Swap by swap: a 68-residue minibinder against a CRISPR Cas6/Cse3/CasE protein

The target is the Type I-E CRISPR-associated protein Cas6/Cse3/CasE from Synergistales (the sequence may be one domain of it).

Target sequence: MFISKWQFPSSLGKNPYALHRLLWKAFPGEEVKRRPFLFRSESDGKALSVIMLSDSEPLETEGNALLRASPFDIRLTSSPYAFSLRANPIKRLSQARCRVPLVGEESLFDWLTRKMGGICTLEKVTIRHREEMHFRKEGIPGKIVSVDYEGLLFPRDPEALLLLMKQGIGPAKAFGCGLLLLGRP

Starting binder sequence: MSIEEEVRRELRRRYPGLGPEEFEERVRRAVRRVEERLSRLGDRSPSAILIAIAIAFIIFWRDFGLFN

Predicted starting complex, target first:
């Protein structure tokens, strides 16, 4: 797997699905059953920074946006990590077979705890940002709600945690959700 | 404790080779993120400051040292 950093004009921050299509161009000829990458974007008002975790080494086809790429060959430890996650916390309404955003802070924290599945424990978790994105897919309107979590993460199973990072956490990966980012305190 | 001073110290320690313009840009962005988190948390203890700095540094690094 590979980790890469990209820089784009800040105007792309308003359309994460268009950004997703641009990032697909880094992997010419890949018609896979699953998405070959996860990404997280951050805007500072002037530029859009993107961190991408991918199965394959990304190719810079346009010669302008890829800053760095390297092998993602790390071993996690049982030491504490700082974490950041943009996710799409949802609830499935079983009777209607539809998905709705979770709204209350307690339910948002419970969602994240369930997704960790005993792989790690979390402390001092805060929600930095909640954003609604409206879009049309094949003429049908839809809404994605993203939530930015941050805090401390204590691994119980570091190997399982690394696999979870590679798989991504929750839905809406095409919209820049699901990439768990870790840092050393 | 000055949050800006601590951010500068940590950034120099972790990334001593940053050029002056990139260094100042990262300091400014990290300080803003740290202050926002401490306000949401309602905790400005030294440990809360160091945690907030570590979180702010996750996204704004120029390279991939976060995973090495």
């Amino acid at each position: 797997m590979f980790i890469s950093k990209w820089q784009f004009p800040s105007s792309l921050g308003k359309n994460p699905y268009a950004l997703h299509r641009l990032l697909w161009k880094a992997f010419p000829g890949e018609e896979v059953k699953r998405r070959p990458f996860l990404f997280r974007s951050e805007s500072d008002g002037k530029a859009l920074s993107v961190i991408m975790l991918s199965d394959s080494e990304p190719l810079e086809t346009e010669g302008n946006a890829l800053l760095r790429a390297s092998p993602f060959d790390i071993r996690l430890t049982s030491s504490p990590y700082a974490f950041s996650l943009r996710a799409n916390p949802i609830k499935r309404l079983s009777q209607a077979r539809c998905r709705v955003p979770l709204v209350g802070e307690e339910s948002l924290f419970d969602w994240l705890t369930r997704k960790m599945g005993g792989i790690c424990t979390l402390e001092k978790v805060t929600i930095r940002h909640r954003e609604e994105m409206h879009f049309r897919k094949e003429g049908i309107p839809g809404k994605i709600v993203s939530v930015d979590y941050e805090g401390l993460l204590f691994p119980r199973d570091p190997e399982a945690l690394l696999l979870l990072m590679k798989q991504g956490i929750g839905p809406a990966k095409a919209f820049g959700c699901g990439l768990l980012l870790l840092g050393r305190p | 404790m000055s949050i800006e001073e601590e951010v500068r110290r940590e950034l120099r320690r972790r990334y001593p080779g940053l050029g002056p313009e990139e260094f100042e840009e990262r300091v400014r962005r990290a300080v803003r993120r740290v202050e926002e988190r401490l306000s949401r948390l309602g905790d400005r203890s030294p440990s809360a400051i160091l945690i907030a700095i570590a979180i702010a540094f996750i996204i704004f690094w120029r390279d991939f040292g976060l995973f090495n």

The structures are computer models, and whether each swap helped, hurt or left binding alone was also judged by computation, not measured.

The first mutant made two swaps in the starting design, R14Q in helix 1 and I58D in helix 3. With both made, binding to the target was predicted to be much poorer, so the starting design stayed as the parent sequence. R14 had hydrogen-bonded through its side chain to the backbone of the target's R184, and Q14 made no steady contact. I58 had packed against the target's A82, F83, S84, L181, L182 and G183, and D58 lost all of that. A likely reason is that a charged side chain suits such a largely nonpolar patch badly, though R14Q may share the blame. The whole binder also shifted, and R33 lost its salt bridge with the target's E42.

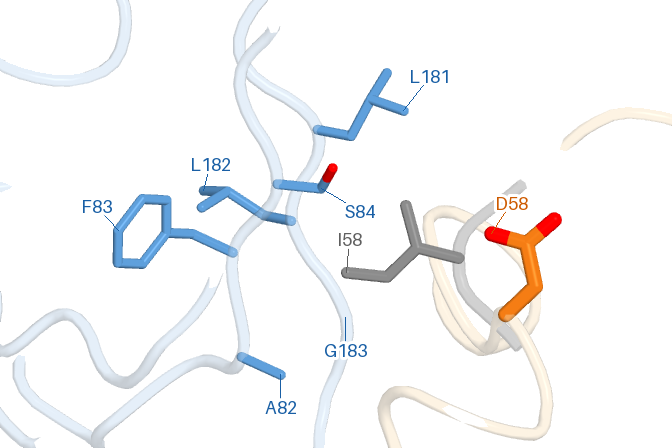
Close-up of I58D, with the old side chain in gray, the new one in orange and the target's A82, F83, S84, L181, L182 and G183 in blue. Dashes in these pictures mark polar contacts in a single prediction; the discussion ignores those that don't recur across predictions.

The next mutant changed three neighbors where helix 3 runs into the final loop: W61E, R62G and D63E. Predicted target affinity versus the parent sequence: lower, so none was kept. W61 had only grazed the target's K5, and E61 did little more, lying near K5 and R68. R62 had sat close to the target's R68, two positive charges together, while G62 made a hydrogen bond to R68 from its own backbone. E63 stayed at the edge of R68, as D63 had. On paper this looks like a fair trade, so the contacts don't explain the loss.

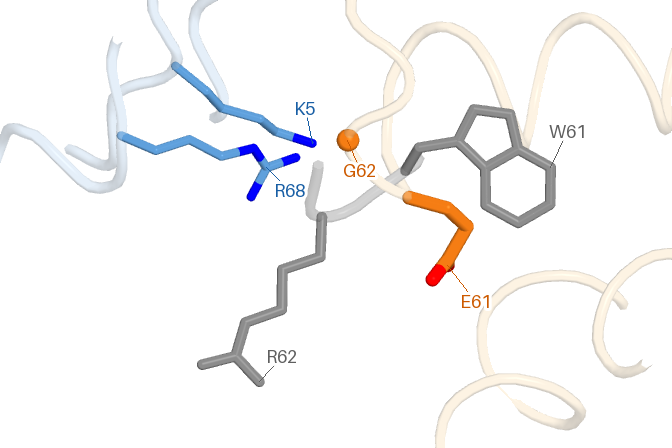
Close-up of W61E and R62G, with the target's K5 and R68.

Then came R29Q in helix 2 together with L66G in the final loop. The pair gave a predicted gain in affinity, and both swaps were carried into the parent sequence. Position 29 lay at the rim, lightly touching the target's D44 before and after. L66 had brushed the target's L182, G183 and R184, and G66 had no steady contact. Elsewhere, R14 added a hydrogen bond to the backbone of the target's P185, while I58 no longer packed on G183. These small changes don't show which swap helped, or why.

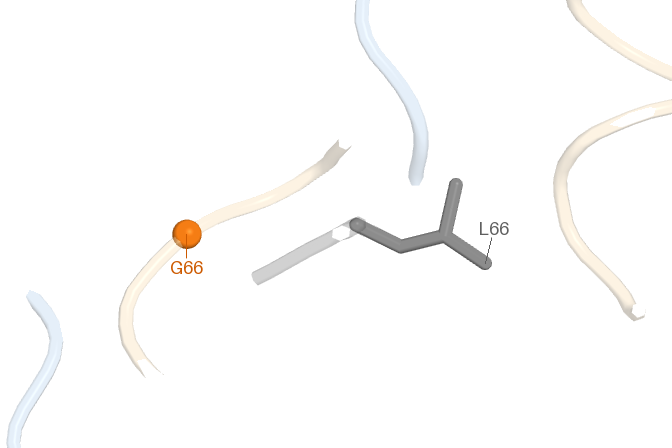
Close-up of L66G, with the old binder laid onto the new pose; no target residue is close enough to be drawn.

A single swap in helix 3 followed, I55L. If it is made, binding is likely to be much poorer, and I55 was kept. The isoleucine packed on the target's E150 and G151. Leucine held both and reached A82 as well, so contact was not what went missing at this position. Since the two side chains are equally greasy and equal in size, the difference may lie in their shape. R14 also lost its bond to the backbone of P185, and R33 came close to the target's R40, like charge against like.

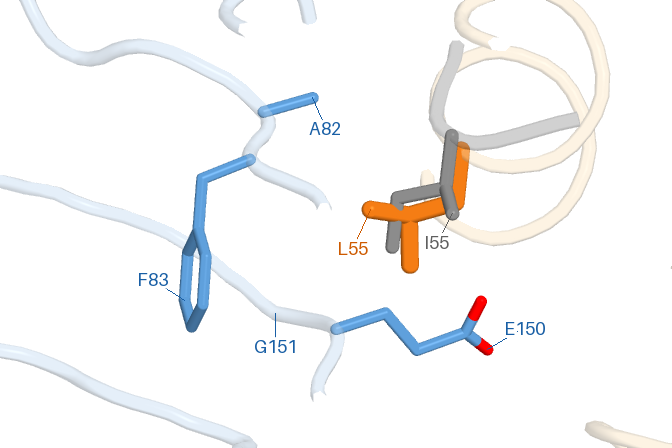
Close-up of I55L, with the target's A82, F83, E150 and G151.

Another mutant combined E6L in helix 1 with R62G and F67L in the final loop. Its predicted affinity for the target was far lower than the parent's, and all three swaps were dropped. Position 6 touched nothing steadily in either form. G62 eased the like-charge approach to the target's R68. F67 had no steady contact at this stage, whereas L67 packed on the target's I3, S4 and R68 and bonded to R68 through its backbone. The losses came in helix 2, where the R37 and R40 side chains let go of the backbones of the target's K124 and I127. That may account for part of the drop, but the three swaps can't be separated.

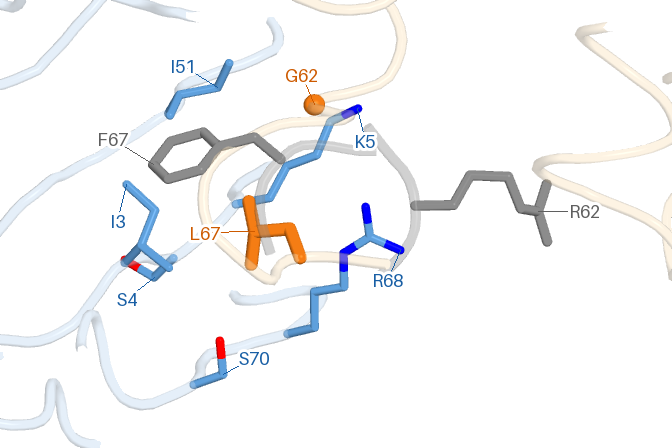
Close-up of F67L and R62G, with the old binder laid onto the new pose and the target's I3, S4, K5, I51, R68 and S70.

R40E in helix 2 was paired with F67H in the loop. The result was a predicted loss, and the parent sequence stood. R40 had packed on the target's R128 and hydrogen-bonded to the backbone of I127. E40 gave those up for a salt bridge with R128. H67 came only lightly near the target's R75. R33 also gained a salt bridge with the target's E150, so the listed contacts look no worse, and they leave the result unexplained.

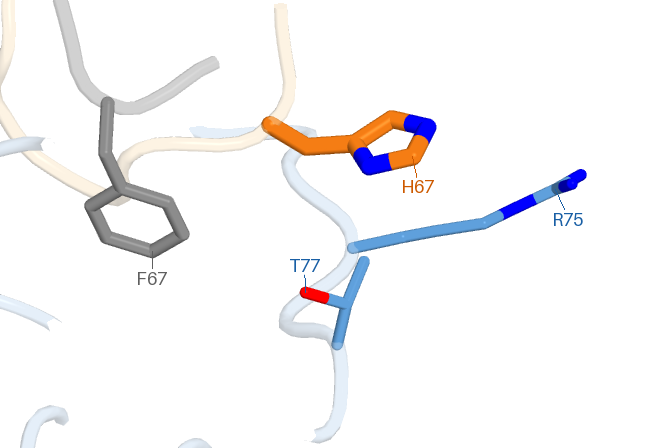
Close-up of F67H, with the old binder laid onto the new pose and the target's R75 and T77.

The following mutant carried Q29R in helix 2 with I51V and W61L in helix 3. If these are made together, binding is likely to be poorer, so they were not adopted. R29 stayed at the rim near the target's S43 and D44, and V51 still packed on L152 as isoleucine had. The clearest change was at 61: the tryptophan had packed on the target's I3 and I51, and L61 kept only a backbone hydrogen bond to K5. Losing a large aromatic side chain there may have hurt, but three swaps were in play, and L41 also lost its packing on the target's T126.

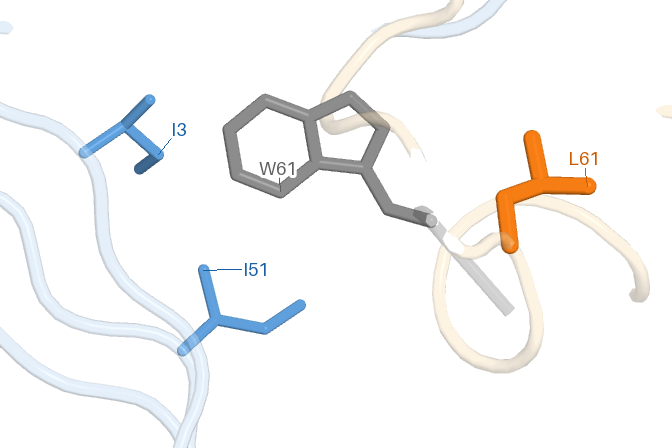
Close-up of W61L, with the target's I3 and I51.

Position 55 came up again, this time as I55T alone. Predicted affinity was lower than the parent's, and isoleucine stayed. T55 still packed on the same two target residues, E150 and G151. Threonine is smaller and more polar than isoleucine, so it probably offered less greasy surface there.

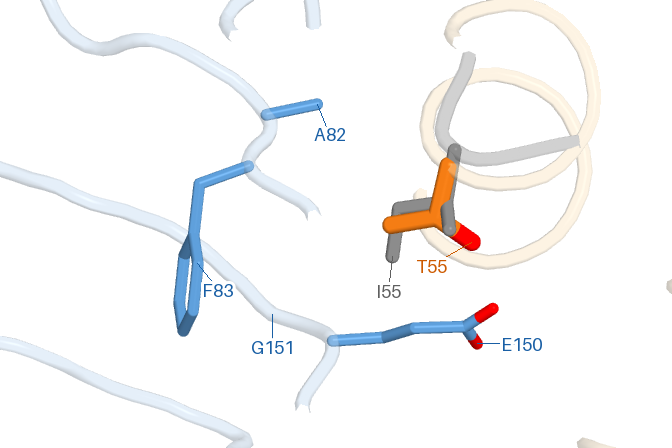
Close-up of I55T, with the target's A82, F83, E150 and G151.

A triple mutant joined A48S in helix 3 to R62G and G65I in the final loop. It came out with a predicted gain, and all three swaps entered the parent sequence. A48 had touched nothing steadily, while S48 hydrogen-bonded to the target's K124. G62 removed the like-charge approach to R68. G65 had only skimmed the target's I74; I65 packed on I74, Y81, L182 and R184, and its backbone paired with that of L182. The binder also shifted: R33 traded its salt bridge with E42 for one with E150, and E36 formed one with R128. The new greasy surface at 65 is a plausible contributor, though no single swap can take the credit.

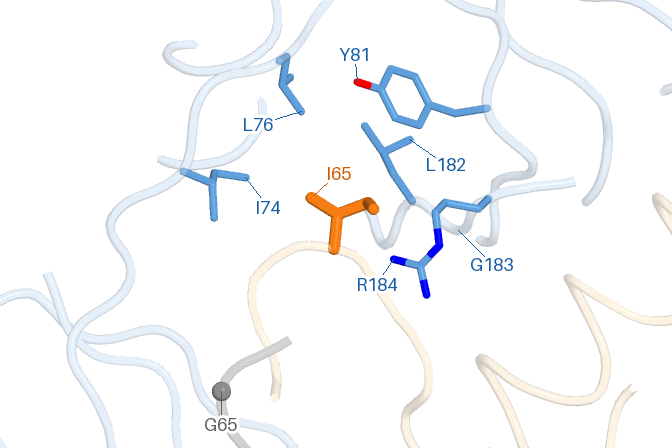
Close-up of G65I, with the old binder laid onto the new pose and the target's I74, L76, Y81, L182, G183 and R184.

E36D in helix 2 was then tried with G66V in the loop. With both in place, binding was predicted to be much poorer, and neither was kept. D36 preserved the salt bridge with the target's R128. G66 had lain lightly against the target's I3, F72 and I74, and V66 packed on F72. Its neighbors paid something, as I65 lost R184 and F67 lost I51. Perhaps there was little room for a side chain at 66, but the mutant doesn't isolate that.

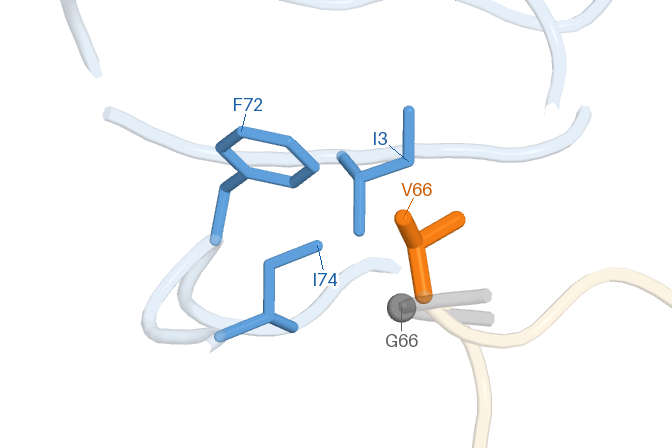
Close-up of G66V, with the target's I3, F72 and I74.

F64V, in the loop, was made by itself. Predicted affinity versus the parent sequence was higher, and V64 was carried forward. F64 had packed on the target's I3, I51 and L181, and valine kept the last two. Meanwhile W61 and G62 each gained a backbone hydrogen bond to the target's K5, and I58 packed on F83. A smaller side chain may have let the neighboring residues sit better against the target, which would outweigh the lost contact with I3.

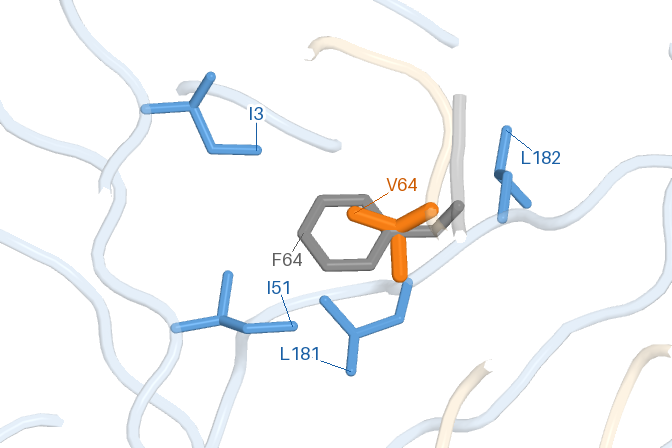
Close-up of F64V, with the target's I3, I51, L181 and L182.

Next, R37Y in helix 2 was combined with F67M in the loop. The prediction was parity, so the parent sequence was left alone. The R37 side chain bonded to the backbone of the target's K124 and to T126, and formed a salt bridge with E150. Y37 kept the K124 bond and packed on T126 and E150. R40 picked up a salt bridge with E150, which may have made up for the lost charge. M67, also greasy, held the phenylalanine's contacts with the target's I3, S4, K5 and R68 and added I51.

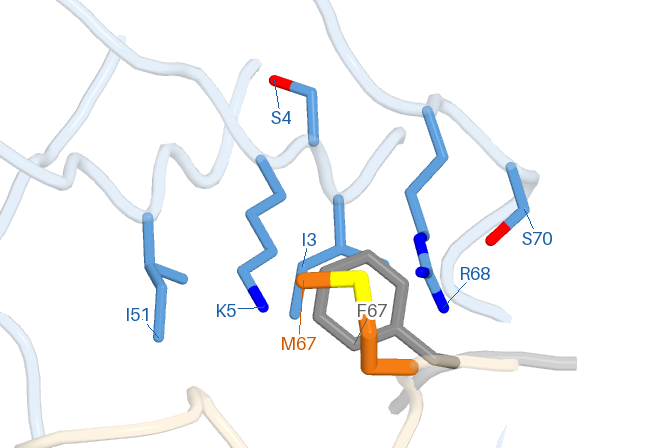
Close-up of F67M, with the target's I3, S4, K5, I51, R68 and S70.

E36N in helix 2 went in with I65H in the loop. If both are made, binding is likely to be much poorer, and both were rejected. N36 carries no charge, and the salt bridge with the target's R128 was gone. I65 had packed on the target's Y81, L182, G183 and R184 with a backbone pairing to L182. H65 dropped all of these and packed on I3, F72 and L181 instead. R33 and R37 also lost polar contacts. Losing a charge pair and a greasy anchor together could explain the size of the drop, but not how it divides between them.

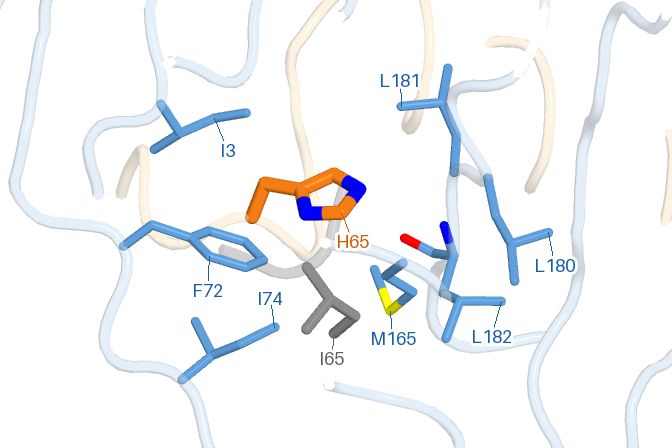
Close-up of I65H, with the target's I3, F72, I74, M165, L180, L181 and L182.

Another triple mutant held R37Y, I65V and F67L. Predicted affinity was similar to the parent's, and nothing was adopted. Y37 behaved as before, with R40 again bridging to E150. V65 kept Y81, L182 and the backbone pairing but lost G183 and R184. L67 held the same four target residues as phenylalanine. All three replacements kept the core of the old contacts, which fits the even result.

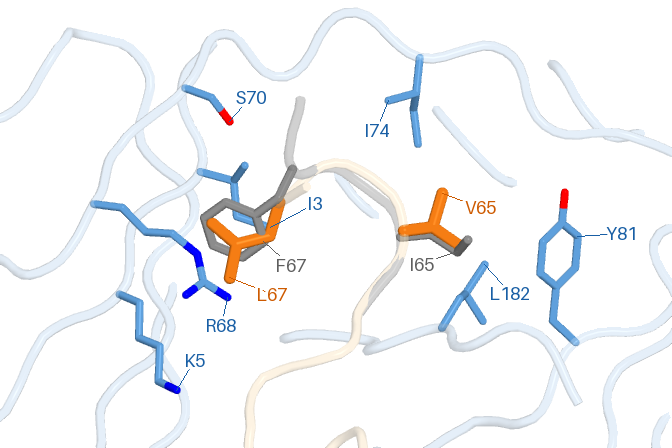
Close-up of I65V and F67L, with the target's I3, K5, R68, S70, I74, Y81 and L182.

R40Q, in helix 2, was tested alone. It gave predicted parity, and R40 remained. The arginine packed on the target's R128 despite the like charge. Q40 instead packed on T126 and hydrogen-bonded to the backbone of I127. Easing the repulsion while giving up the packing on R128 may roughly cancel out.

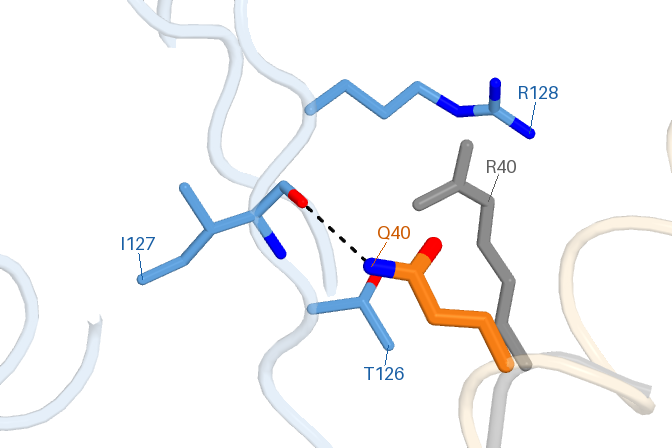
Close-up of R40Q, with the target's T126, I127 and R128.

S48H in helix 3 was joined by V64A and I65F in the loop. With all three, binding was predicted to be much poorer, and the parent sequence held. H48 lost the hydrogen bond to the target's K124. A64 only skimmed L181 and L182, where valine had packed on I51 and L181. F65 kept the backbone pairing to L182 but packed on F72, I74, M165 and L181 rather than on Y81, L182, G183 and R184. The binder shifted, and the salt bridges from R33 to E150 and E36 to R128 broke. The changed sizes at 64 and 65 may have forced that shift, though S48H can't be ruled out.

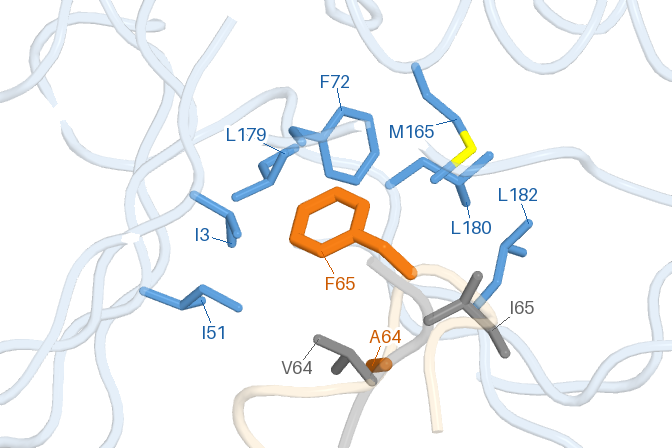
Close-up of I65F and V64A, with the target's I3, I51, F72, M165, L179, L180 and L182.

A further mutant put R37Y together with I51T in helix 3 and N68L at the end of the chain. Predicted affinity matched the parent's, so no swap was taken up. Y37 again kept the bond to the K124 backbone and packed on T126 and E150. T51 gave up K124 but held L152 and added G151. N68 had grazed the target's R68 and S70; L68 packed on S70 and bonded to R68 through its backbone. Small gains and losses seem to have balanced.

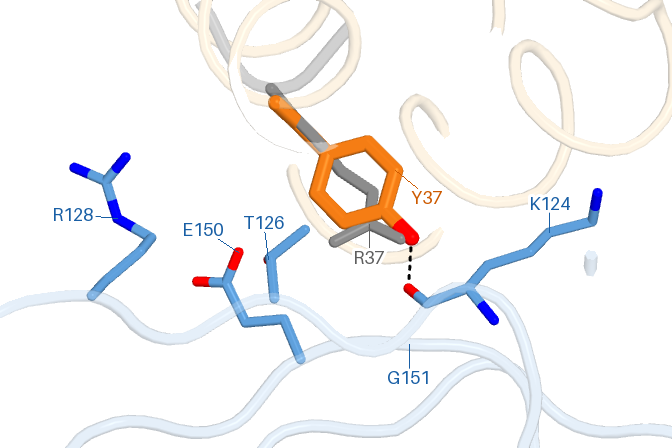
Close-up of R37Y, with the target's K124, T126, R128, E150 and G151.

R37P placed a proline in helix 2. Predicted affinity was far lower than the parent's, and R37 stayed. P37 only grazed T126 and E150, losing both hydrogen bonds and the salt bridge. Proline's side chain can neither carry charge nor hydrogen-bond, and proline also fits poorly within a helix, so either could be the cause. G62 lost its backbone bond to K5 as well.

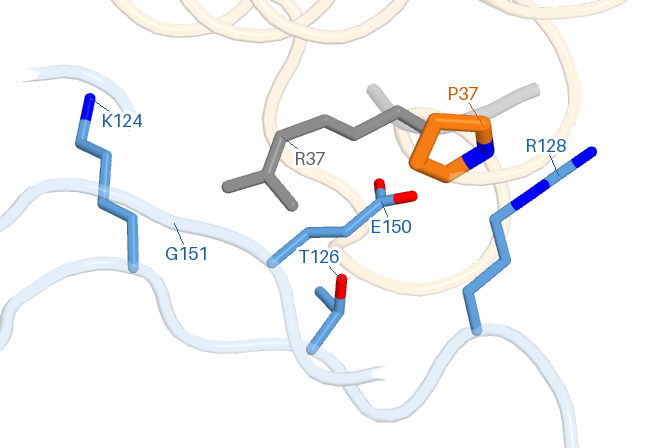
Close-up of R37P, with the target's K124, T126, R128, E150 and G151.

The best design overall was therefore the parent sequence as it stood after F64V, carrying R29Q, A48S, R62G, F64V, G65I and L66G. It was predicted to bind far better than the starting design.

Final binder sequence: MSIEEEVRRELRRRYPGLGPEEFEERVRQAVRRVEERLSRLGDRSPSSILIAIAIAFIIFWGDVIGFN

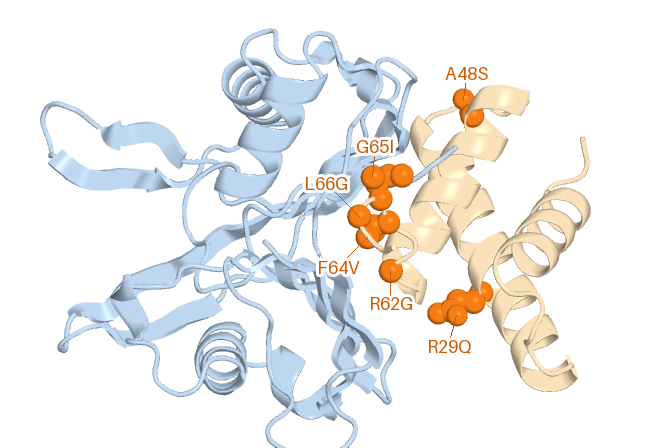
The whole final complex, with the target in pale blue, the binder in pale orange and the side chains that differ from the start as orange spheres.

For this target, the predictions favor a greasy face from helix 3 and the final loop, flanked by polar and charged contacts from helix 2. Position 55 wants isoleucine; leucine and threonine each lost on their own. Position 58 appears to want a greasy side chain against A82, F83 and L181, though I58D was tested only alongside R14Q. At 65, isoleucine did well and valine held level in company, while histidine and phenylalanine appeared only in mutants that fell far. At 64, valine beat phenylalanine outright, and alanine may be too small. W61 is worth keeping, since both mutants that replaced it lost. Position 67 took methionine or leucine without loss in the later parent, but leucine also appeared in an earlier failure. Glycine at 66 looks safer than a bulkier residue.

In helix 2, position 37 needs a side chain that can bond to the K124 backbone and lie against T126 and E150: arginine or tyrosine, not proline. An acid at 36 pairs with R128, and the mutant that removed it fell far. Position 40 accepts arginine or glutamine, while glutamate appeared only in a poorer mutant. Serine at 48 can reach K124. R62G remains unsettled, as it appeared in both better and poorer mutants. Above all, avoid putting charge into the greasy patch or proline into helix 2, and test swaps singly where you can.